Residue replacements in a minibinder against a family 9 carbohydrate-binding protein

The target is a carbohydrate-binding family 9 protein from Sphingobacteriaceae.

Target sequence: MHLMNHIHIPFISSADSNTPLEQIDVLMDSMPKHAIDNEPWPQFKSTSAAAFAIAHCGDAVLLKYYVKEDVIRSVMYRTNDPVHKDNCVEFFIALEAEQAYYNIEMNCFGICSMGYRFDGEERRFLPEGTIEKIRRNMILQSVPAGSGAKYEWQLTVIIPAEVFIFSQPGSLTGKKARANFFKCGDDLPNPHFLSWNRIVNDRPDFHLPEFFGTLEFGRTSDQ

Starting binder sequence: GEKGKRVILIVKPTDSTRDKAIKILEQPGTVVRFTRDGDTNQVELTPNLDDEDFEGLELEPEGKR

Predicted complex (target, then binder):
Amino acid sequence: MHLMNHIHIPFISSADSNTPLEQIDVLMDSMPKHAIDNEPWPQFKSTSAAAFAIAHCGDAVLLKYYVKEDVIRSVMYRTNDPVHKDNCVEFFIALEAEQAYYNIEMNCFGICSMGYRFDGEERRFLPEGTIEKIRRNMILQSVPAGSGAKYEWQLTVIIPAEVFIFSQPGSLTGKKARANFFKCGDDLPNPHFLSWNRIVNDRPDFHLPEFFGTLEFGRTSDQ
Amino acid sequence: GEKGKRVILIVKPTDSTRDKAIKILEQPGTVVRFTRDGDTNQVELTPNLDDEDFEGLELEPEGKR
């Protein structure tokens, strides 16, 4: 048994899935930040640092990742390419009591892969037309020379609830989920694997729903 | 930041566009933005405003160098 992280996801009454991406980008900077700082496989030492902010507006998940690291790799350029080989952030979510989960993966240039699977079974990729509904903006900058991280990047994502096509949740408001968040880069010169919720496994594997933490999509804007 | 004028290279995220963005980022203080939002699929380059030496940085229009 291990401790589970939990996030109460704030509801943003002034937004919806069509709100301009630039406005969401700014809004998310005011939200609480959650570190992706568990290193379950310390033999793969990370020099990367990652965190995220999360909110919802009922018809969408609002998500912003903040990453600092020394190397940029972006080879994948097609939807559903294996973006985990590049500098990559990932969001896995099982809605309500569902046994299956979605894995939403984006490299540092915003190329997205999305799948759906039951634990122990092969993944089904979501259609490209569904994934294209995920709205995203990324800022990547090189930092002036020094001893710290060479690159900082931020990825703002609006995930319409309608992309969860095997669940059809309608409004997210008041719903619960099991989830995890990750930072990786399998084909970087020095691969690393970071998680928001702790994982115990003898080799790198993020597809372990027994180690998901929990989310609750907050209700009305009285927060 | 500079007001009024920006150089915006609007391209699809292809191998060539990505490689150019990475090459530009090798210079400290440079910024790249990627946007995928409905019909918008573009790359924007924003020079480092605290570094006046952008003249050595070449974009795709001079990619034969």
């Amino acid at each position: 048994m291990h401790l589970m992280n939990h996030i109460h996801i704030p509801f943003i009454s002034s937004a919806d899935s069509n709100t301009p991406l630039e406005q969401i980008d700014v809004l998310m900077d005011s939200m609480p930040k959650h570190a992706i700082d568990n290193e379950p496989w310390p033999q793969f030492k990370s020099t990367s640092a990652a965190a995220f902010a999360i909110a919802h507006c009922g018809d969408a998940v609002l998500l912003k990742y903040y990453v600092k690291e020394d190397v940029i790799r972006s080879v994948m350029y097609r939807t559903n390419d294996p973006v985990h080989k590049d500098n990559c952030v990932e969001f896995f979510i099982a809605l309500e009591a569902e046994q299956a989960y979605y894995n939403i993966e984006m490299n540092c240039f915003g190329i997205c892969s999305m799948g759906y699977r039951f634990d122990g079974e092969e993944r089904r990729f979501l259609p490209e037309g569904t994934i294209e509904k995920i709205r995203r903006n990324m800022i990547l900058q090189s930092v002036p020379a020094g001893s710290g991280a060479k690159y900082e990047w931020q990825l703002t994502v609006i995930i319409p609830a309608e992309v969860f096509i095997f669940s059809q949740p309608g409004s997210l408001t008041g719903k619960k989920a099991r989830a995890n968040f990750f930072k990786c880069g399998d084909d970087l010169p020095n691969p690393h694997f970071l998680s928001w919720n702790r994982i115990v496994n003898d080799r790198p594997d993020f597809h372990l729903p027994e180690f998901f933490g929990t989310l609750e999509f907050g209700r009305t804007s009285d927060q | 930041g500079e007001k009024g004028k920006r150089v915006i290279l609007i391209v699809k995220p292809t191998d060539s566009t990505r490689d150019k963005a990475i090459k530009i980022l090798e210079q400290p203080g440079t910024v790249v933005r990627f946007t995928r939002d409905g019909d918008t699929n573009q790359v924007e380059l924003t020079p480092n405003l605290d570094d006046e030496d952008f003249e050595g940085l070449e974009l795709e229009p001079e990619g034969k160098r």

All structures and binding effects described here are model predictions, not experimental findings.

Design 1. The binder takes asparagine in place of Arg33 and histidine in place of Phe34, both on its second strand. Arg33 lay against target Asn137 and Ile139, and Phe34 against target Phe109 and Met138. Predicted affinity rises, and this becomes the parent sequence. Asn33 hydrogen-bonds to Asn137, while His34 keeps a ring against Phe109 and bonds to its backbone. Adding polar bonds while retaining packing probably helps, though either replacement could be responsible.

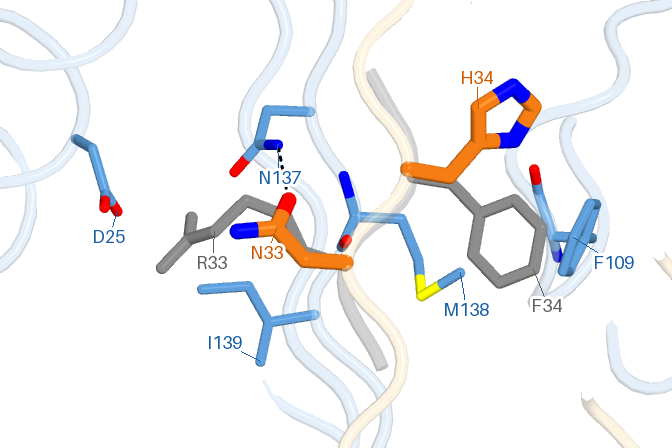
Asn33 and His34 near target Phe109, Asn137 and Met138, with old side chains gray, new ones orange and target residues blue. Dashes in these pictures mark polar contacts in a single prediction; a bond that most other predictions lack is treated as absent in the text.

Design 2. Phenylalanine stands in place of Glu26, arginine in place of Val32 and valine in place of Thr35. The old residues, respectively, grazed target Tyr151, paired backbones with target Leu140 and hydrogen-bonded to target Asn137. The model estimates greatly diminished binding, and the parent sequence stays. No reliable bound arrangement emerges, although a long, charged arginine may fit poorly among the hydrophobic target residues near position 32.

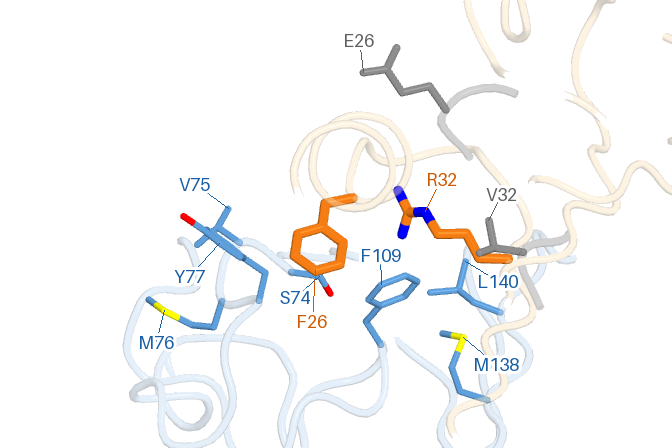
Arg32 and Phe26, with target Phe109, Met138 and Leu140.

Design 3. Glycine goes in place of Arg18, histidine in place of Leu25 and leucine in place of Thr35. From the first helix, Arg18 reached target Ser74, Val75, Tyr77 and Phe109, and Leu25 touched target Leu140 through Ser142. Thr35 bonded to target Asn137. The prediction classes this design as strongly affinity-reducing, and it is dropped. The binder cannot be placed confidently. Glycine tends to destabilize helices, but the other replacements may also contribute.

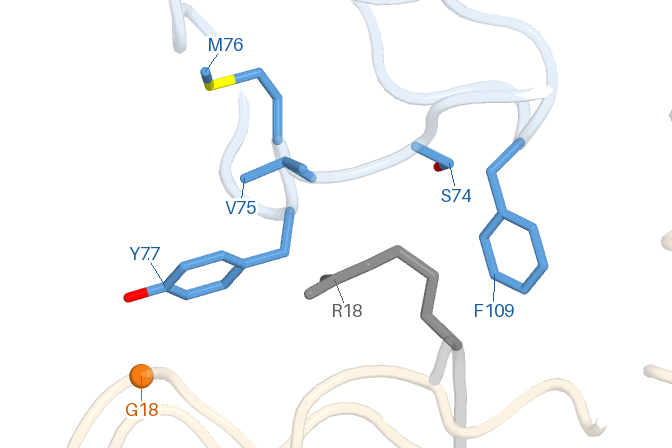
Gly18, overlaid on the parent's pose, near target Ser74, Tyr77 and Phe109.

Design 4. The binder receives leucine in place of Pro13, a loop residue without steady target contact, and glutamate in place of Asp15, which rested on target Tyr77. Predicted affinity holds steady, so the parent sequence is retained. Leu13 reaches target Phe109 and Ile111, and Glu15 still meets Tyr77. Binder His34 trades Phe109 for target Met138, so packing may be redistributed more than improved.

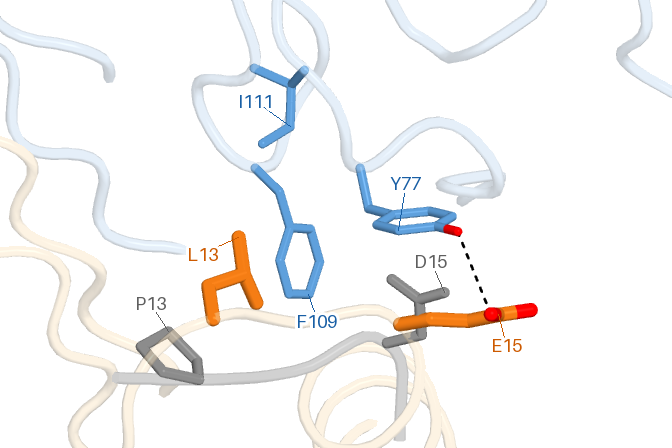
Leu13 and Glu15 beside target Tyr77, Phe109 and Ile111.

Design 5. Aspartate sits in place of Glu26, which grazed target Tyr151, and phenylalanine in place of Arg36, which formed a salt bridge with target Glu132 but lay close to the like-charged target Arg136. The model estimates much weaker binding, and neither replacement is kept. Asp26 hydrogen-bonds to Tyr151, and Phe36 lies against Glu132 and Arg136. The salt bridge disappears, as does binder Thr30's side-chain bond to target Ser142, but these losses need not be the cause.

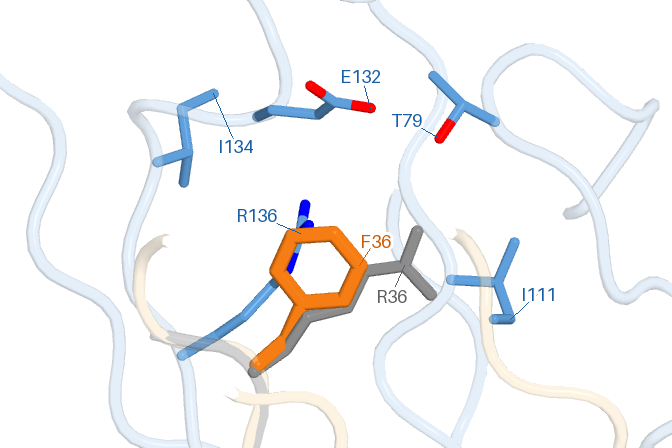
Phe36 near target Glu132 and Arg136.

Design 6. This design has isoleucine in place of Arg18, isoleucine in place of Val32 and leucine in place of Arg36. Arg18 touched target Ser74, Val75, Tyr77 and Phe109; Val32 paired backbones with target Leu140; Arg36 lay by target Glu132 and Arg136. The predicted class is affinity-enhancing, making this the parent sequence. Both isoleucines contact Phe109, Ile32 also reaches target Met138, and Leu36 meets target Gly110 and Arg136. Better hydrophobic burial and relief of charge repulsion plausibly contribute. The salt bridge and Thr30 bond are lost here too, so neither appears essential.

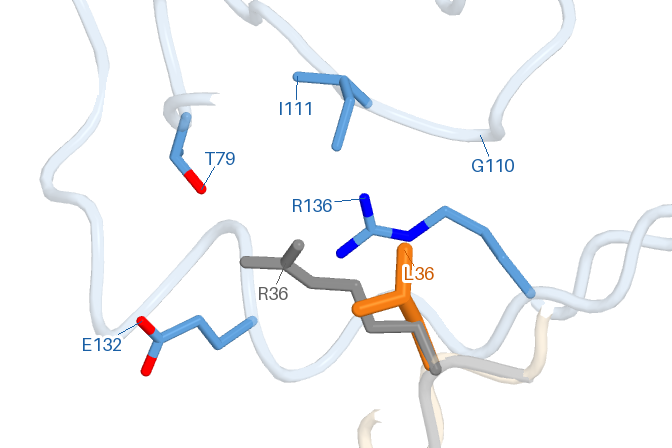
Leu36 near target Gly110, Glu132 and Arg136.

Design 7. The binder carries isoleucine in place of His34, which touched target Phe109 and Met138 and bonded to the Phe109 backbone, and valine in place of Thr35, which bonded to target Asn137. Predicted affinity falls sharply, leaving the parent sequence unchanged. The binder shifts, and although Ile34 preserves the packing, both side-chain hydrogen bonds vanish. Valine resembles threonine in shape but lacks its hydroxyl, suggesting that shape alone is insufficient along this stretch.

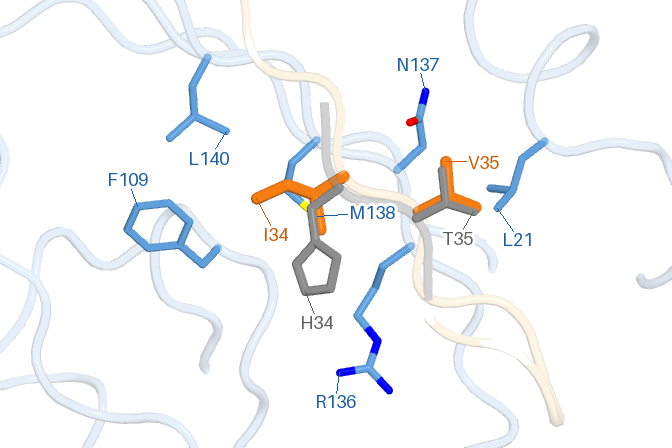
Ile34 and Val35 with target Phe109, Asn137 and Met138.

Design 8. Glutamate in place of Asp15, which hydrogen-bonded to target Tyr77, accompanies isoleucine in place of His34, which bonded to the backbone of target Phe109. The model estimates a large loss of binding, and the design is set aside. Both bonds disappear, though Ile34 extends its packing to target Leu140. Since Glu15 was tolerated in design 4, albeit on an earlier parent, losing the histidine is the likelier cause.

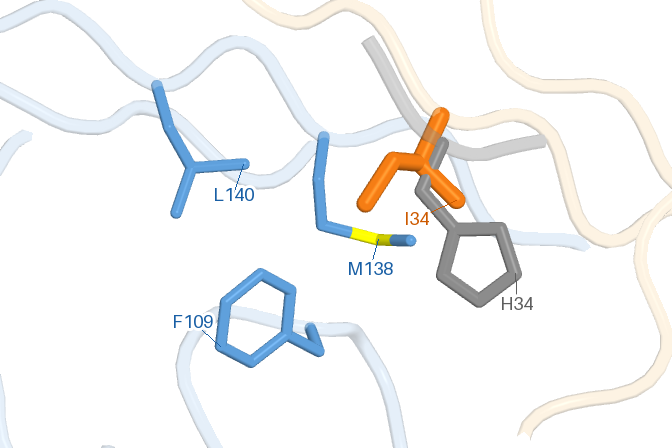
Ile34 against target Phe109, Met138 and Leu140.

Design 9. Leucine goes in place of Pro13, glutamine in place of Glu26 and valine in place of Thr30. Pro13 had no lasting contact, Glu26 brushed target Tyr151, and Thr30 made backbone bonds with target Ser142. The design is predicted to be affinity-reducing and is not adopted. Leu13 reaches target Phe109 and Gln26 changes little, but binder residues 29 and 30 lose some bonding to Ser142. This end of the strand pairing may be loosening.

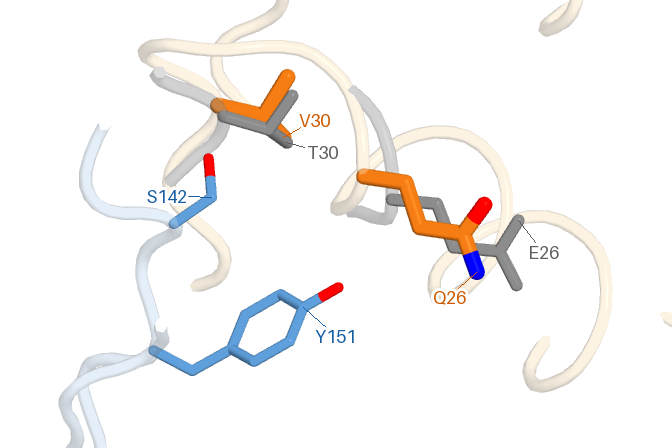
Val30 and Gln26 near target Ser142 and Tyr151.

Design 10. The binder takes phenylalanine in place of the loop residue Gln27 and valine in place of Thr30, both of which bonded through their backbones to target Ser142. Predicted affinity drops steeply, and the parent sequence stands. Both new residues only skim the target, and binder Gly29 loses its pairing with Ser142. The side chains here may matter by shaping the backbone that meets the target.

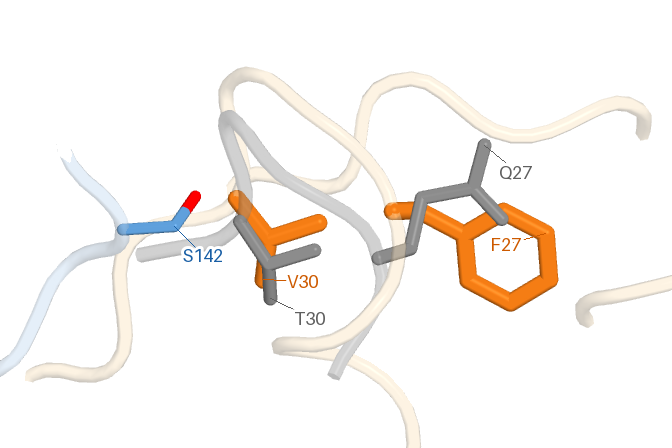
Phe27 and Val30 near target Ser142.

Design 11. Glutamate in place of Asp15, isoleucine in place of His34 and valine in place of Thr35 appear together. The old side chains hydrogen-bonded to target Tyr77, Phe109 and Asn137, respectively. The model estimates far weaker binding, so none is carried forward. All these bonds are lost, and binder Ile32 leaves Phe109. As in designs 7 and 8, Ile34's packing apparently cannot substitute for histidine's polar ring.

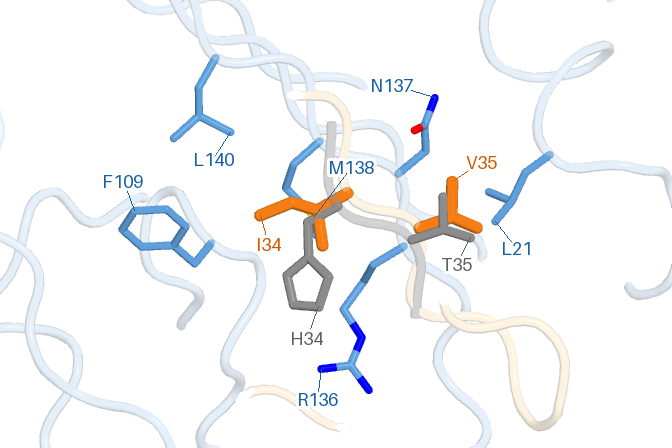
Ile34 and Val35 near target Phe109, Arg136 and Asn137.

Design 12. Tryptophan stands in place of Ile32, leucine in place of Thr35 and tyrosine in place of Leu36. Ile32 contacted target Phe109 and Met138, Thr35 bonded to target Asn137, and Leu36 touched target Gly110 and Arg136. The predicted class is strongly affinity-reducing, and the parent sequence remains. No dependable complex is modelled. Larger side chains may crowd the paired strands, and Thr35's hydroxyl is again absent.

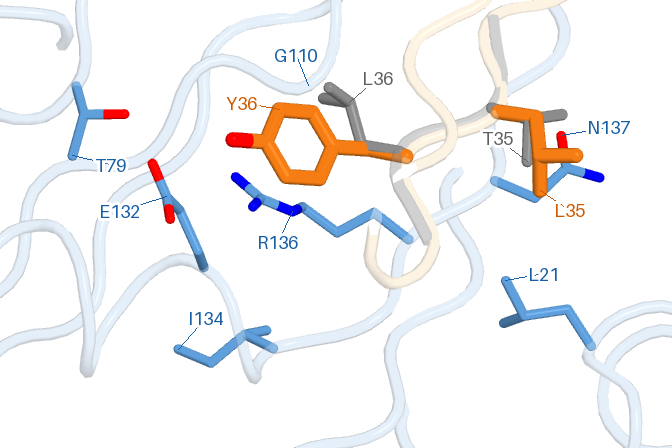
Leu35 and Tyr36 with target Glu132, Arg136 and Asn137.

Design 13. The binder receives asparagine in place of Asp15, phenylalanine in place of Leu25 and leucine in place of Gly29. Asp15 bonded to target Tyr77, Leu25 nestled among target Ile72, Leu140 and Tyr151, and Gly29 paired with target Ser142. Predicted affinity falls greatly, and the design is discarded. Its placement is too uncertain to assign contacts, but positions 25 and 29 may lack room for extra bulk.

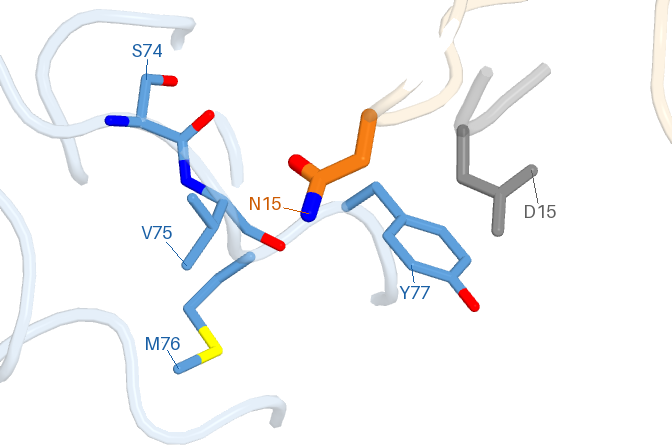
Asn15, overlaid on the parent's pose, near target Tyr77.

Design 14. Threonine goes in place of Pro28, isoleucine in place of Thr30 and leucine in place of Ile32. The old residues met target Pro144, Ser142, and Phe109 with Met138, respectively. The model estimates severely diminished binding, and the parent sequence is kept. No convincing pose is found. Losing proline may loosen the loop, and leucine favors strands less than isoleucine or valine, but neither effect is isolated.

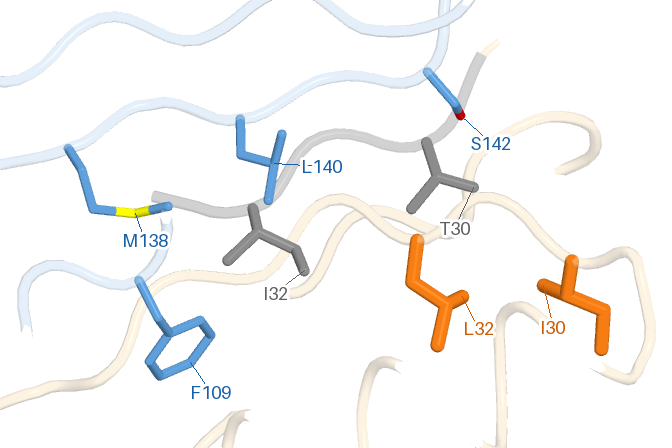
Ile30 and Leu32, overlaid on the parent's pose, near target Phe109, Met138 and Ser142.

Design 15. Asparagine sits in place of Asp15, which hydrogen-bonded to target Tyr77, and glutamate in place of Thr30, which paired with target Ser142. This design is predicted to be strongly affinity-reducing and is not retained. Asn15 touches Tyr77 without the bond, and Glu30 preserves the backbone pairing. Binder Leu25 loses contact with target Ile72, Ser142 and Tyr151, but the local contacts do not readily explain so large a decline.

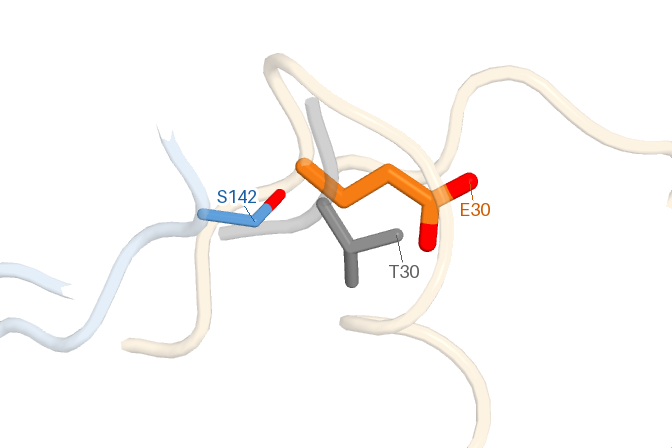
Glu30 beside target Ser142.

The best overall is design 6, which combines Asn33 and His34 with Ile18, Ile32 and Leu36. It has a confidently modelled interface and is predicted to bind far better than the starting binder.

Final binder sequence: GEKGKRVILIVKPTDSTIDKAIKILEQPGTVINHTLDGDTNQVELTPNLDDEDFEGLELEPEGKR

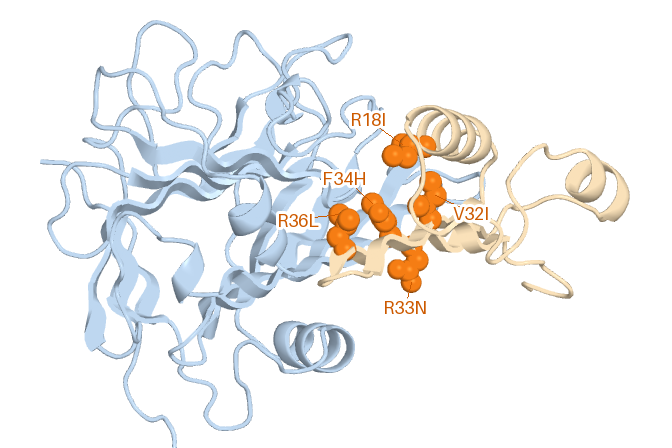
The final complex, with the target pale blue, the binder pale orange and side chains that differ from the start as orange spheres.

The predictions favor a binder strand paired along target Arg136 through Ser142, with hydrophobic side chains gathered around target Phe109. On the binder, that means isoleucine at 18, 22 and 32, and leucine at 25 and 36. They also favor well-placed polar groups: His34 for the target's Phe109 backbone, Asn33 and Thr35 for its Asn137, Asp15 for its Tyr77 and Asp37 for its Arg135. Binder Gln27 through Thr30, which meet the target around Ser142, are best preserved.

The predictions disfavor aliphatic replacements at binder positions 34 and 35, large or charged side chains at 32, aromatic rings at 25 and 36, and changes to Thr30. Because every design alters several positions, these preferences are inferences, with the case for keeping His34 among the best supported.